Interviewer: The target is a DUF4439 domain-containing protein from Mycobacterium.

Target sequence: MTSGKDADNAALCDALAIEHSTVYGYGIVSALSPPTVNDMVVEALGQHRQRRDDVIAMLAARKVNAPVAAAGYQL

Starting minibinder: MLEFVELVLELMSGDDTEIEVEKSPSYYAIYIYTPKNNYLVIIMDYDDEIYLKIFDIEVAFGGHVTDFDQKFHKPIKDKEELREIVNKFLQ

Modelled complex:
Amino acid sequence: MTSGKDADNAALCDALAIEHSTVYGYGIVSALSPPTVNDMVVEALGQHRQRRDDVIAMLAARKVNAPVAAAGYQL
Amino acid sequence: MLEFVELVLELMSGDDTEIEVEKSPSYYAIYIYTPKNNYLVIIMDYDDEIYLKIFDIEVAFGGHVTDFDQKFHKPIKDKEELREIVNKFLQ
Repeated sequence: MTSGKDADNAALCDALAIEHSTVYGYGIVSALSPPTVNDMVVEALGQHRQRRDDVIAMLAARKVNAPVAAAGYQL
Repeated sequence: MLEFVELVLELMSGDDTEIEVEKSPSYYAIYIYTPKNNYLVIIMDYDDEIYLKIFDIEVAFGGHVTDFDQKFHKPIKDKEELREIVNKFLQ
């Protein structure tokens, strides 16, 4: 049971790192997108911000220190 | 298009403001840094229209933008519309 919880927490931390990177990437794309796709990009960004926040809340409820966003990401 | 950039600089700069302007063939990017807030304003020429985007941004040590939060995206017709938008945005 303890190893199952550790694996679940590790998976949540991995998901959070992916969402941090995804949020950053959509941000750049939203700045440079032509008007025809701008709102679609911003909506996708909002969905990923919500997922990121949900995962942070799950980790907080499990008393796990959430990984923070890096100072920048390579795209 | 330059006239819109100049109005943004007039309306959003102040005593403690640092400004960086990046020009590309189809847009200007205007980074506005104050002790309390950081903004990115995009003025984009697309399909014979001028579009305005406004972001709140986060900046890390070293000047690297780490987050872009788009608050506004619409076409604008003239400088008076730009003035109205910026004034409402900054309230």

Designer: Every structure and binding outcome here comes from computation, with nothing measured.

Interviewer: What happens with D to R at binder position 69?

Designer: Predicted binding is stronger, and this variant becomes the current lead. On strand 5, D69 only grazes target R49. The arginine lies against R49, although that puts its charge near both R49 and R52 of the target. Meanwhile binder D67 adds a salt bridge to R52 and contact with target V23, and binder M44 reaches target L32. These neighboring gains may outweigh the repulsion.

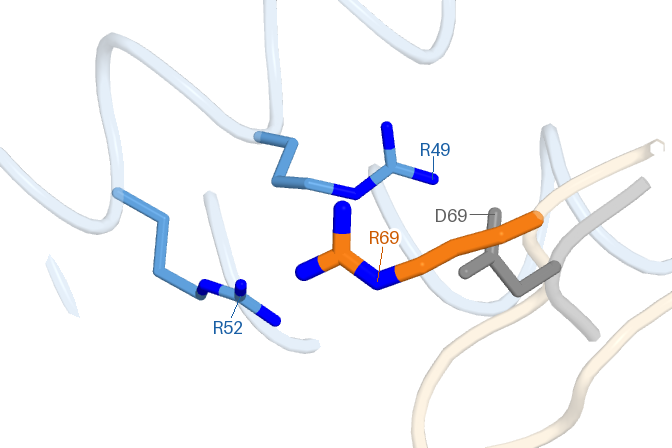
D to R at binder position 69 beside target R49 and R52, with the old side chain gray, the new one orange and target residues blue. The close-ups each come from a single predicted structure, whose polar contacts are dashed; the text goes by what most predictions agree on, which may be fewer bonds.

Interviewer: And H to F at position 73?

Designer: Computed binding is essentially unchanged, so the lead stays. Both rings, on strand 5, rest against target P35 and N38. Phenylalanine gives up histidine's hydrogen bond to N38, which suggests that bond is dispensable here.

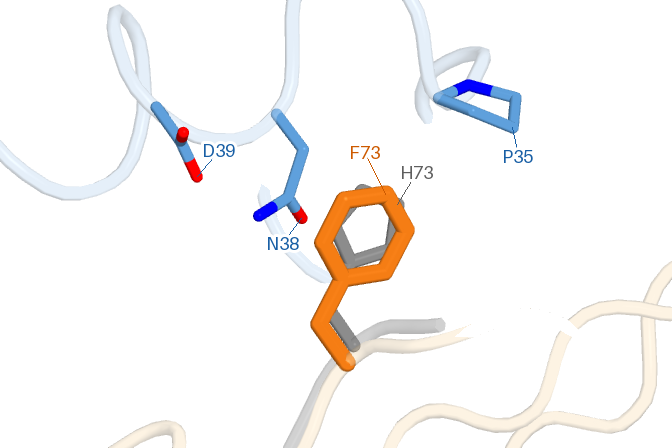
H to F at position 73, with target P35, N38 and D39.

Interviewer: Suppose that substitution comes with I to A at 42 and Y to W at 51?

Designer: Predicted affinity falls sharply. In the lead, I42 on strand 3 touches target A31, and Y51 on strand 4 touches target P35. The variant has no reliably modelled binding position, so I cannot trace the loss to a contact or a single substitution.

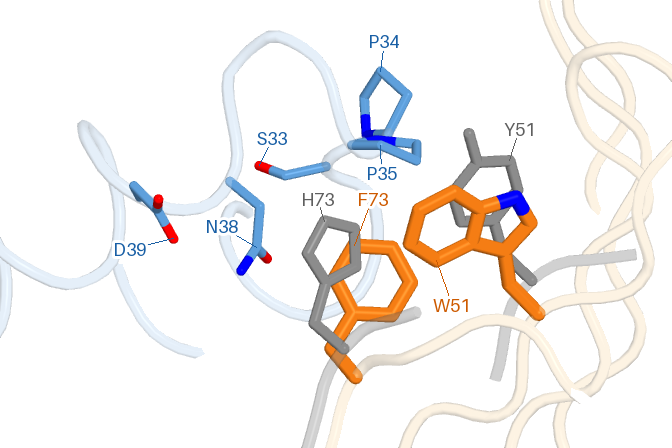
H to F at 73 and Y to W at 51, with target S33, P34, P35, N38 and D39.

Interviewer: How about Y to R at 46 with F to L at 68?

Designer: The pair is predicted to weaken binding greatly, and the complex becomes too uncertain to read. In the lead, Y46 on strand 3 covers the target's P34, P35 and T36 loop, while F68 on strand 5 sits against target Y24, G27 and I28. Both aromatic rings cover largely nonpolar surface, so losing either could matter.

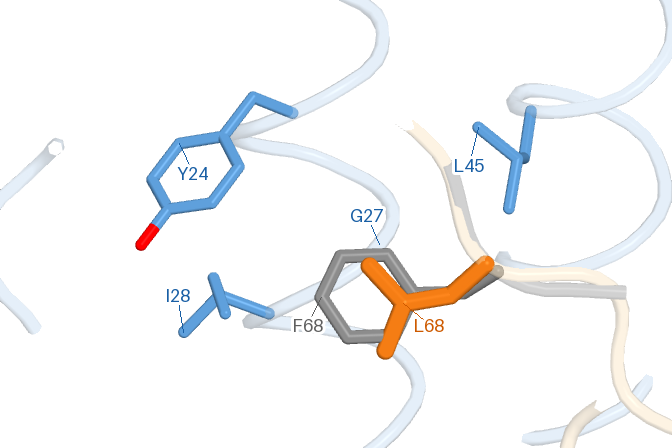
F to L at position 68, with target Y24, G27, I28 and L45.

Interviewer: What about F to Y at 55 with A to N at 60?

Designer: Computed binding goes up, and both are carried forward. On strand 4, Y55 keeps the ring's contact with target S30 and A31, and now hydrogen bonds to their backbone and to the S30 side chain. In a loop, A60 has no stable contact, whereas N60 hydrogen bonds to the backbone of target A69. Binder K53 loses its bond to target N38. Both substitutions find polar partners, so I cannot divide the credit.

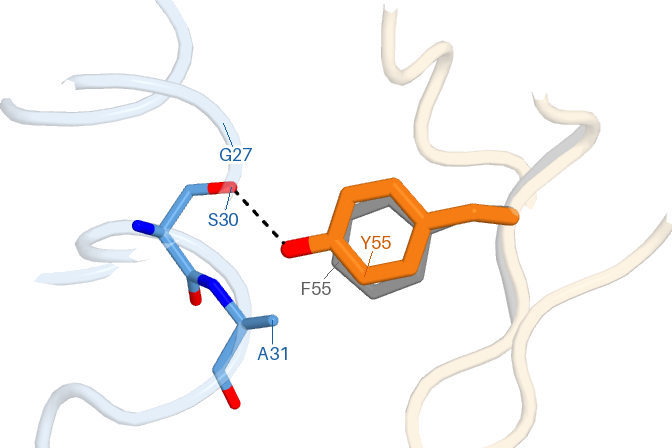
F to Y at position 55, with target G27, S30 and A31.

Interviewer: Now take Y to V at 27, I to A at 42 and H to F at 73.

Designer: Predicted affinity rises, making this the current lead. V27 on strand 2 still meets target L32, A42 only brushes target A31, and F73 lies against target P35 and N38 without histidine's hydrogen bond. Binder M44 gains target S33 and P34, and binder K53 trades its A31 contacts for the bond to N38. Smaller side chains at 27 and 42 may let the sheet settle against the target loop, though no substitution is isolated.

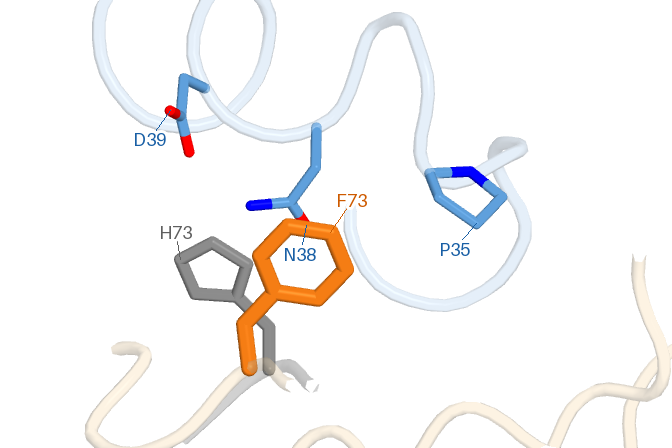
H to F at position 73, shown with target P35, N38 and D39.

Interviewer: What does D to I at 67 do?

Designer: Predicted binding is much weaker. D67 on strand 5 touches target V23 and forms salt bridges with target R49 and R52. Isoleucine has no charge to offer them and contacts target G27 instead, while binder F68 slips off Y24 and G27. Binder E58 picks up R52, but apparently cannot substitute for an acid at 67.

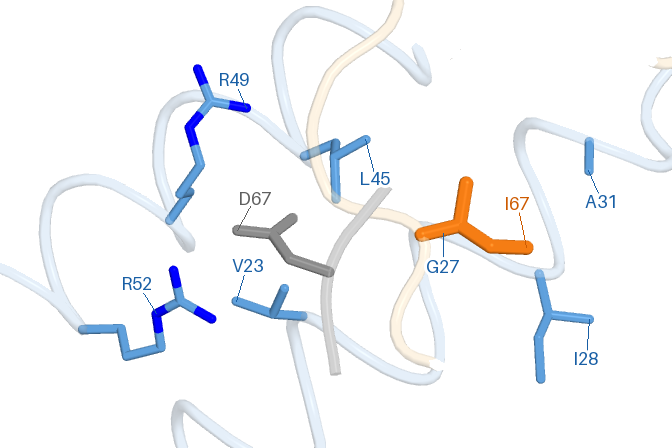
D to I at position 67, with target V23, G27, I28, A31, L45, R49 and R52.

Interviewer: And Y to E at 31, H to E at 64 and R to I at 69?

Designer: Computed binding goes down. Binder Y31 on strand 2 skims target I28, and H64 in a loop rests on target A71, but neither glutamate holds a contact. I69 removes the like-charge pairing, yet scarcely reaches target R49. All three positions lose contact, so any could contribute.

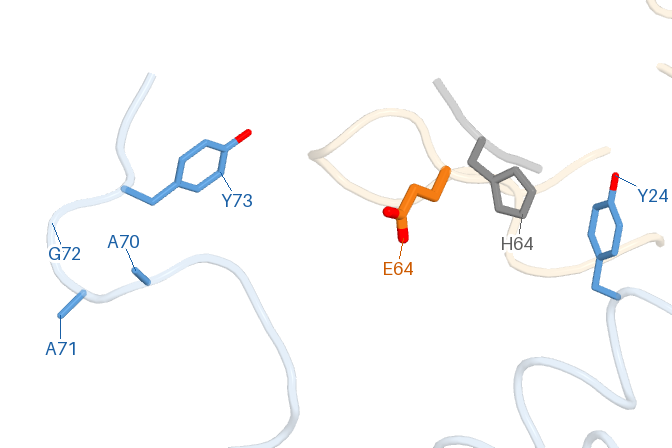
H to E at position 64, with target Y24, A70, A71, G72 and Y73.

Interviewer: What about Q to T at 70?

Designer: That is predicted to weaken binding. From strand 5, Q70 hydrogen bonds to target N38 and leans on target V42. Threonine seems too short, losing the bond and hardly reaching V42. Binder F73 also exchanges target P35 for V42.

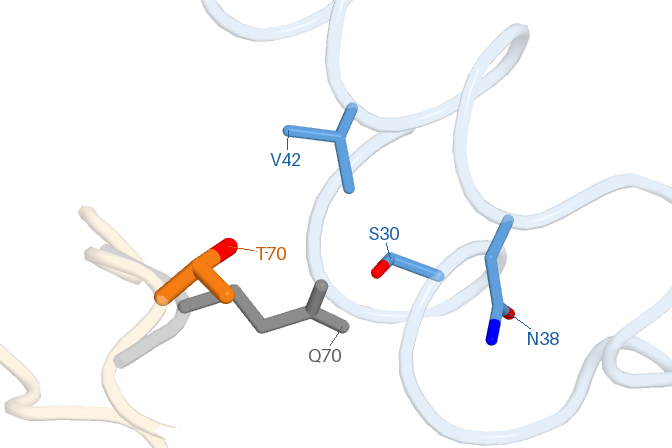
Q to T at position 70, with target S30, N38 and V42.

Interviewer: How does D to W at 67 fare with F to H at 73?

Designer: Predicted affinity drops steeply, and no dependable bound arrangement emerges. Tryptophan removes the acid that pairs with target R49 and R52, while histidine returns to the position beside P35 and N38. Since H and F at 73 looked equivalent earlier, I suspect position 67.

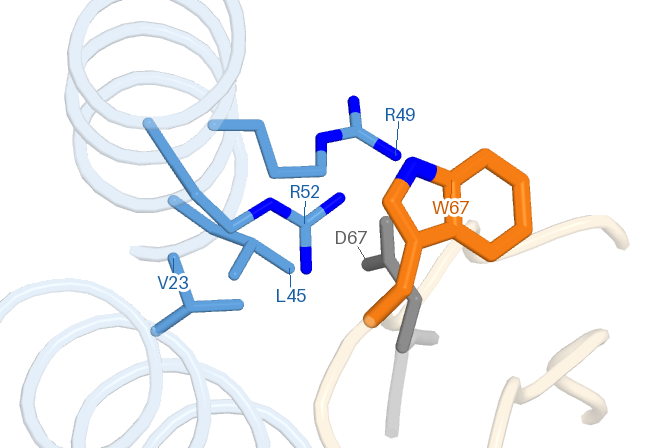
D to W at position 67, with target V23, L45, R49 and R52.

Interviewer: And L to F at 40 with Q to E at 70?

Designer: Computed binding goes down a long way. On strand 3, F40 makes fuller contact with target A31 than leucine does. E70 keeps the hydrogen bond to target N38 but loses V42. Binder V27 also leaves target L32, and binder M44 leaves S33 and P34. Added bulk may lift the sheet, or the new charge may be poorly accommodated.

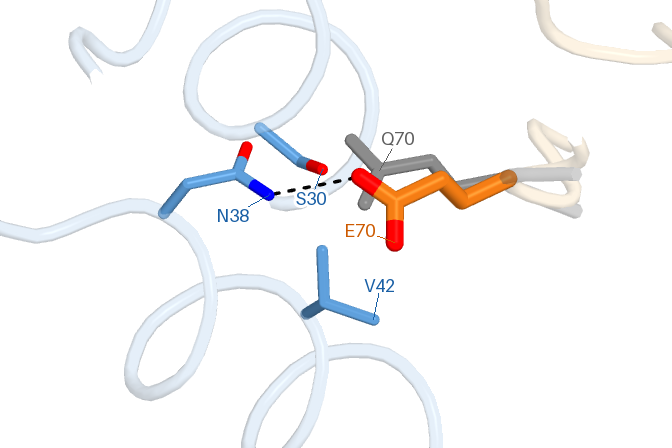
Q to E at position 70, with target S30, N38 and V42.

Interviewer: What happens with F to M at 68?

Designer: Predicted binding is weaker. Methionine retains target G27 and I28 and the backbone hydrogen bond to target R49, but loses Y24, which binder V65 now touches. A broad ring probably covers this helix face better than a flexible chain, since glycine leaves an open, flat patch.

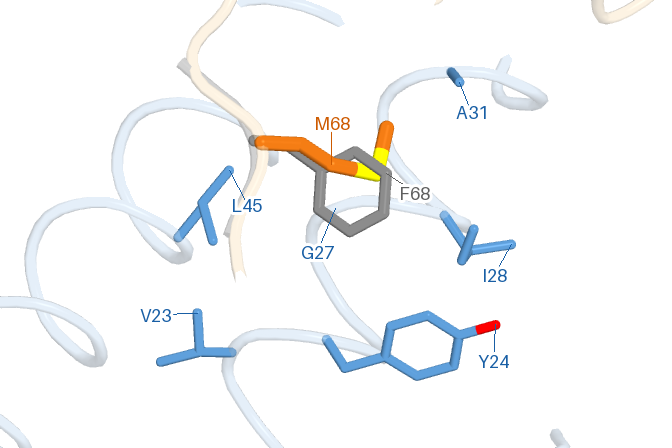
F to M at position 68, with target V23, Y24, G27, I28, A31 and L45.

Interviewer: How about M to V at 44 with Y to W at 51?

Designer: Predicted affinity holds about level, and neither is kept. M44 on strand 3 spans target L32 through P35, whereas valine only skims A31, S33 and P35. W51 meets P35 as tyrosine does. Given the lost contact, either methionine is not essential or tryptophan compensates.

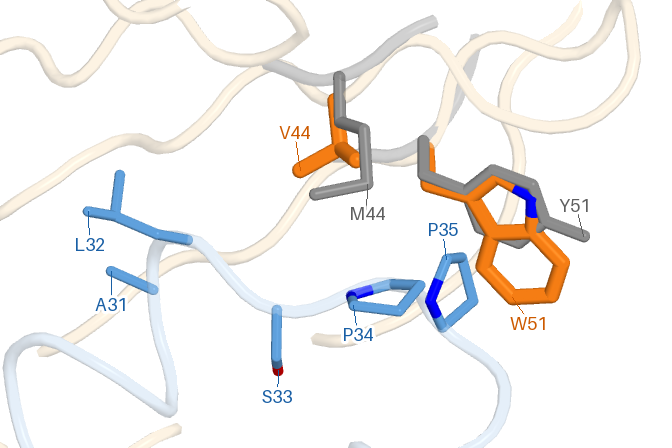
M to V at 44 and Y to W at 51, with target A31, L32, S33, P34 and P35.

Interviewer: And A to E at 42?

Designer: Computed binding goes down. Glutamate contacts target A31 more fully, but brings a charge against a methyl group. Binder V27 loses target L32, and binder M44 loses S33 and P35, so the longer, charged side chain seems to disturb its neighbors' fit.

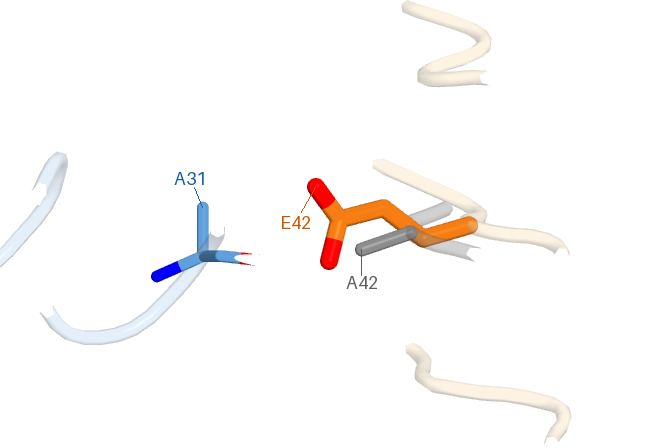
A to E at position 42, with target A31.

Interviewer: What about V to W at 27 with D to H at 67?

Designer: Predicted binding is far weaker. W27 still touches target L32. H67 contacts and hydrogen bonds to target R49, but the salt bridges disappear, as does binder F68's backbone bond to R49. That fits a need for negative charge at 67, although the bulky tryptophan may contribute.

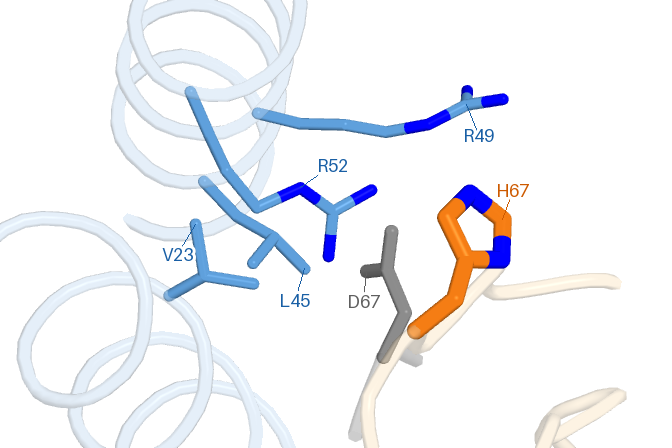
D to H at position 67, with target V23, L45, R49 and R52.

Interviewer: What does F to W at 68 do?

Designer: Computed binding hardly moves, and the lead keeps phenylalanine. Tryptophan preserves contact with target Y24, G27 and I28, along with the backbone bond to R49. Unlike methionine, it still reaches Y24, which supports a preference for an aromatic ring.

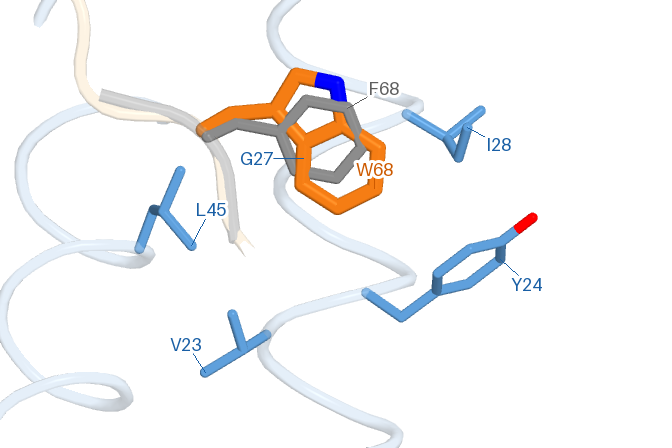
F to W at position 68, with target V23, Y24, G27, I28 and L45.

Interviewer: And Y to F at 46 with V to S at 65?

Designer: Predicted affinity falls markedly. F46 covers target P34, P35 and T36 just as tyrosine does. In a binder loop, V65 lightly touches target Y24, whereas serine contacts and hydrogen bonds to target H20. Those contacts do not explain so large a loss.

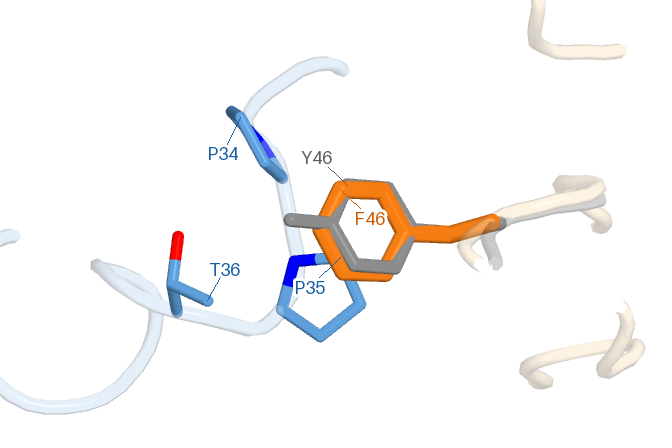
Y to F at position 46, with target P34, P35 and T36.

Interviewer: How about Y to W at 51 with D to E at 56?

Designer: Predicted binding stays much the same, so the lead stands. W51 keeps target P35, and neither acid at 56, on strand 4, holds a target contact. This variant combines A42, W51 and F73, the trio that fared badly earlier, so their effect appears to depend on the surrounding sequence.

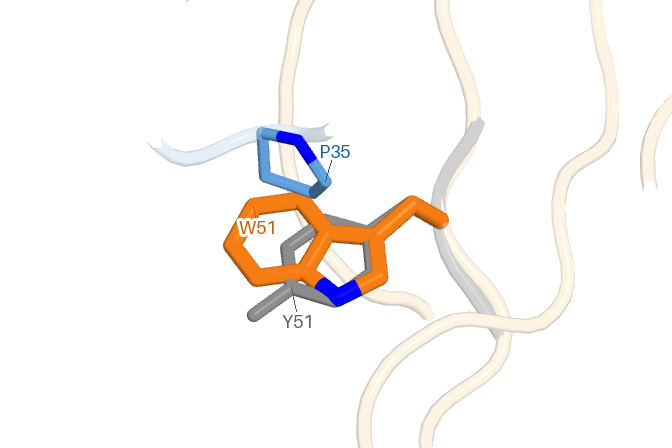
Y to W at position 51, with target P35.

Interviewer: And Y to F at 46 with Y to W at 51?

Designer: Computed binding is about unchanged, and neither is adopted. F46 keeps target P34, P35 and T36, and W51 keeps P35. The hydroxyl at 46 therefore looks dispensable, which points toward serine at 65, or that particular pairing, as the source of the earlier loss.

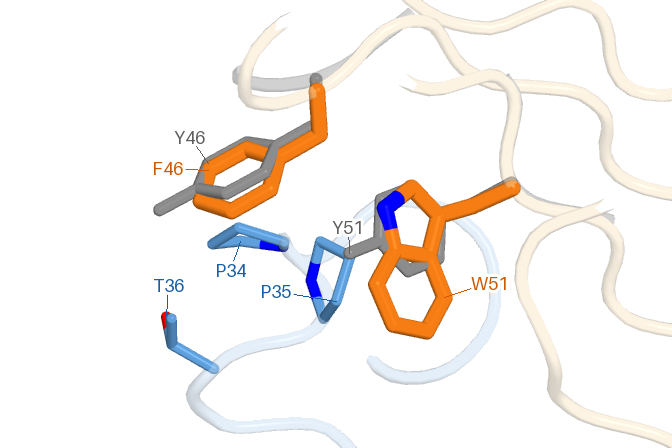
Y to F at 46 and Y to W at 51, with target P34, P35 and T36.

Interviewer: Which design comes out best overall?

Designer: It is the lead carrying Y to V at 27, I to A at 42, F to Y at 55, A to N at 60, D to R at 69 and H to F at 73. Its predicted binding is far stronger than the starting design's, and its interface is modelled with confidence.

Final sequence: MLEFVELVLELMSGDDTEIEVEKSPSVYAIYIYTPKNNYLVAIMDYDDEIYLKIYDIEVNFGGHVTDFRQKFFKPIKDKEELREIVNKFLQ

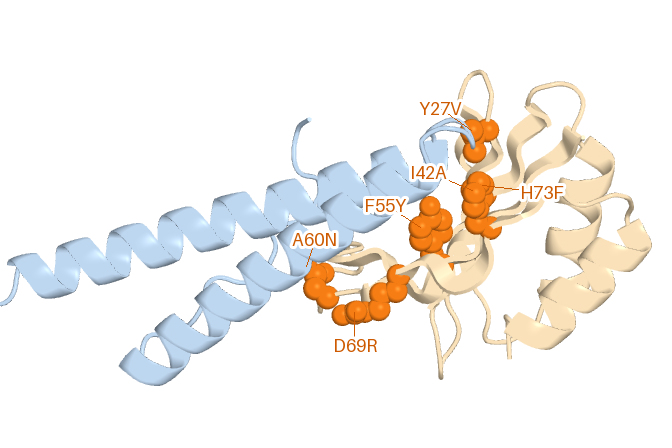
The whole final complex, with the target pale blue, the binder pale orange and side chains that differ from the start as orange spheres.

Interviewer: What does this target want from a binder?

Designer: The predictions favor a strand 5 with aspartate at 67 for target R49 and R52, an aromatic ring at 68 over Y24, G27 and I28, and glutamine at 70 reaching N38 and V42. Arginine is preferred to aspartate at 69, despite the nearby positive charges.

Around target P35, they favor rings at binder positions 46, 51 and 73, with some freedom in which ring. Binder K53, Y55 and N60 supply hydrogen bonds to the target backbone. Small nonpolar residues at 27 and 42 suit the surface at target L32 and A31, though that evidence comes mostly from combined substitutions.

The predictions argue against removing the acid at 67, losing the ring at 68, shortening 70 or placing glutamate at 42. Phenylalanine at 40, glutamate at 70 and serine at 65 also deserve caution, although none appears on its own.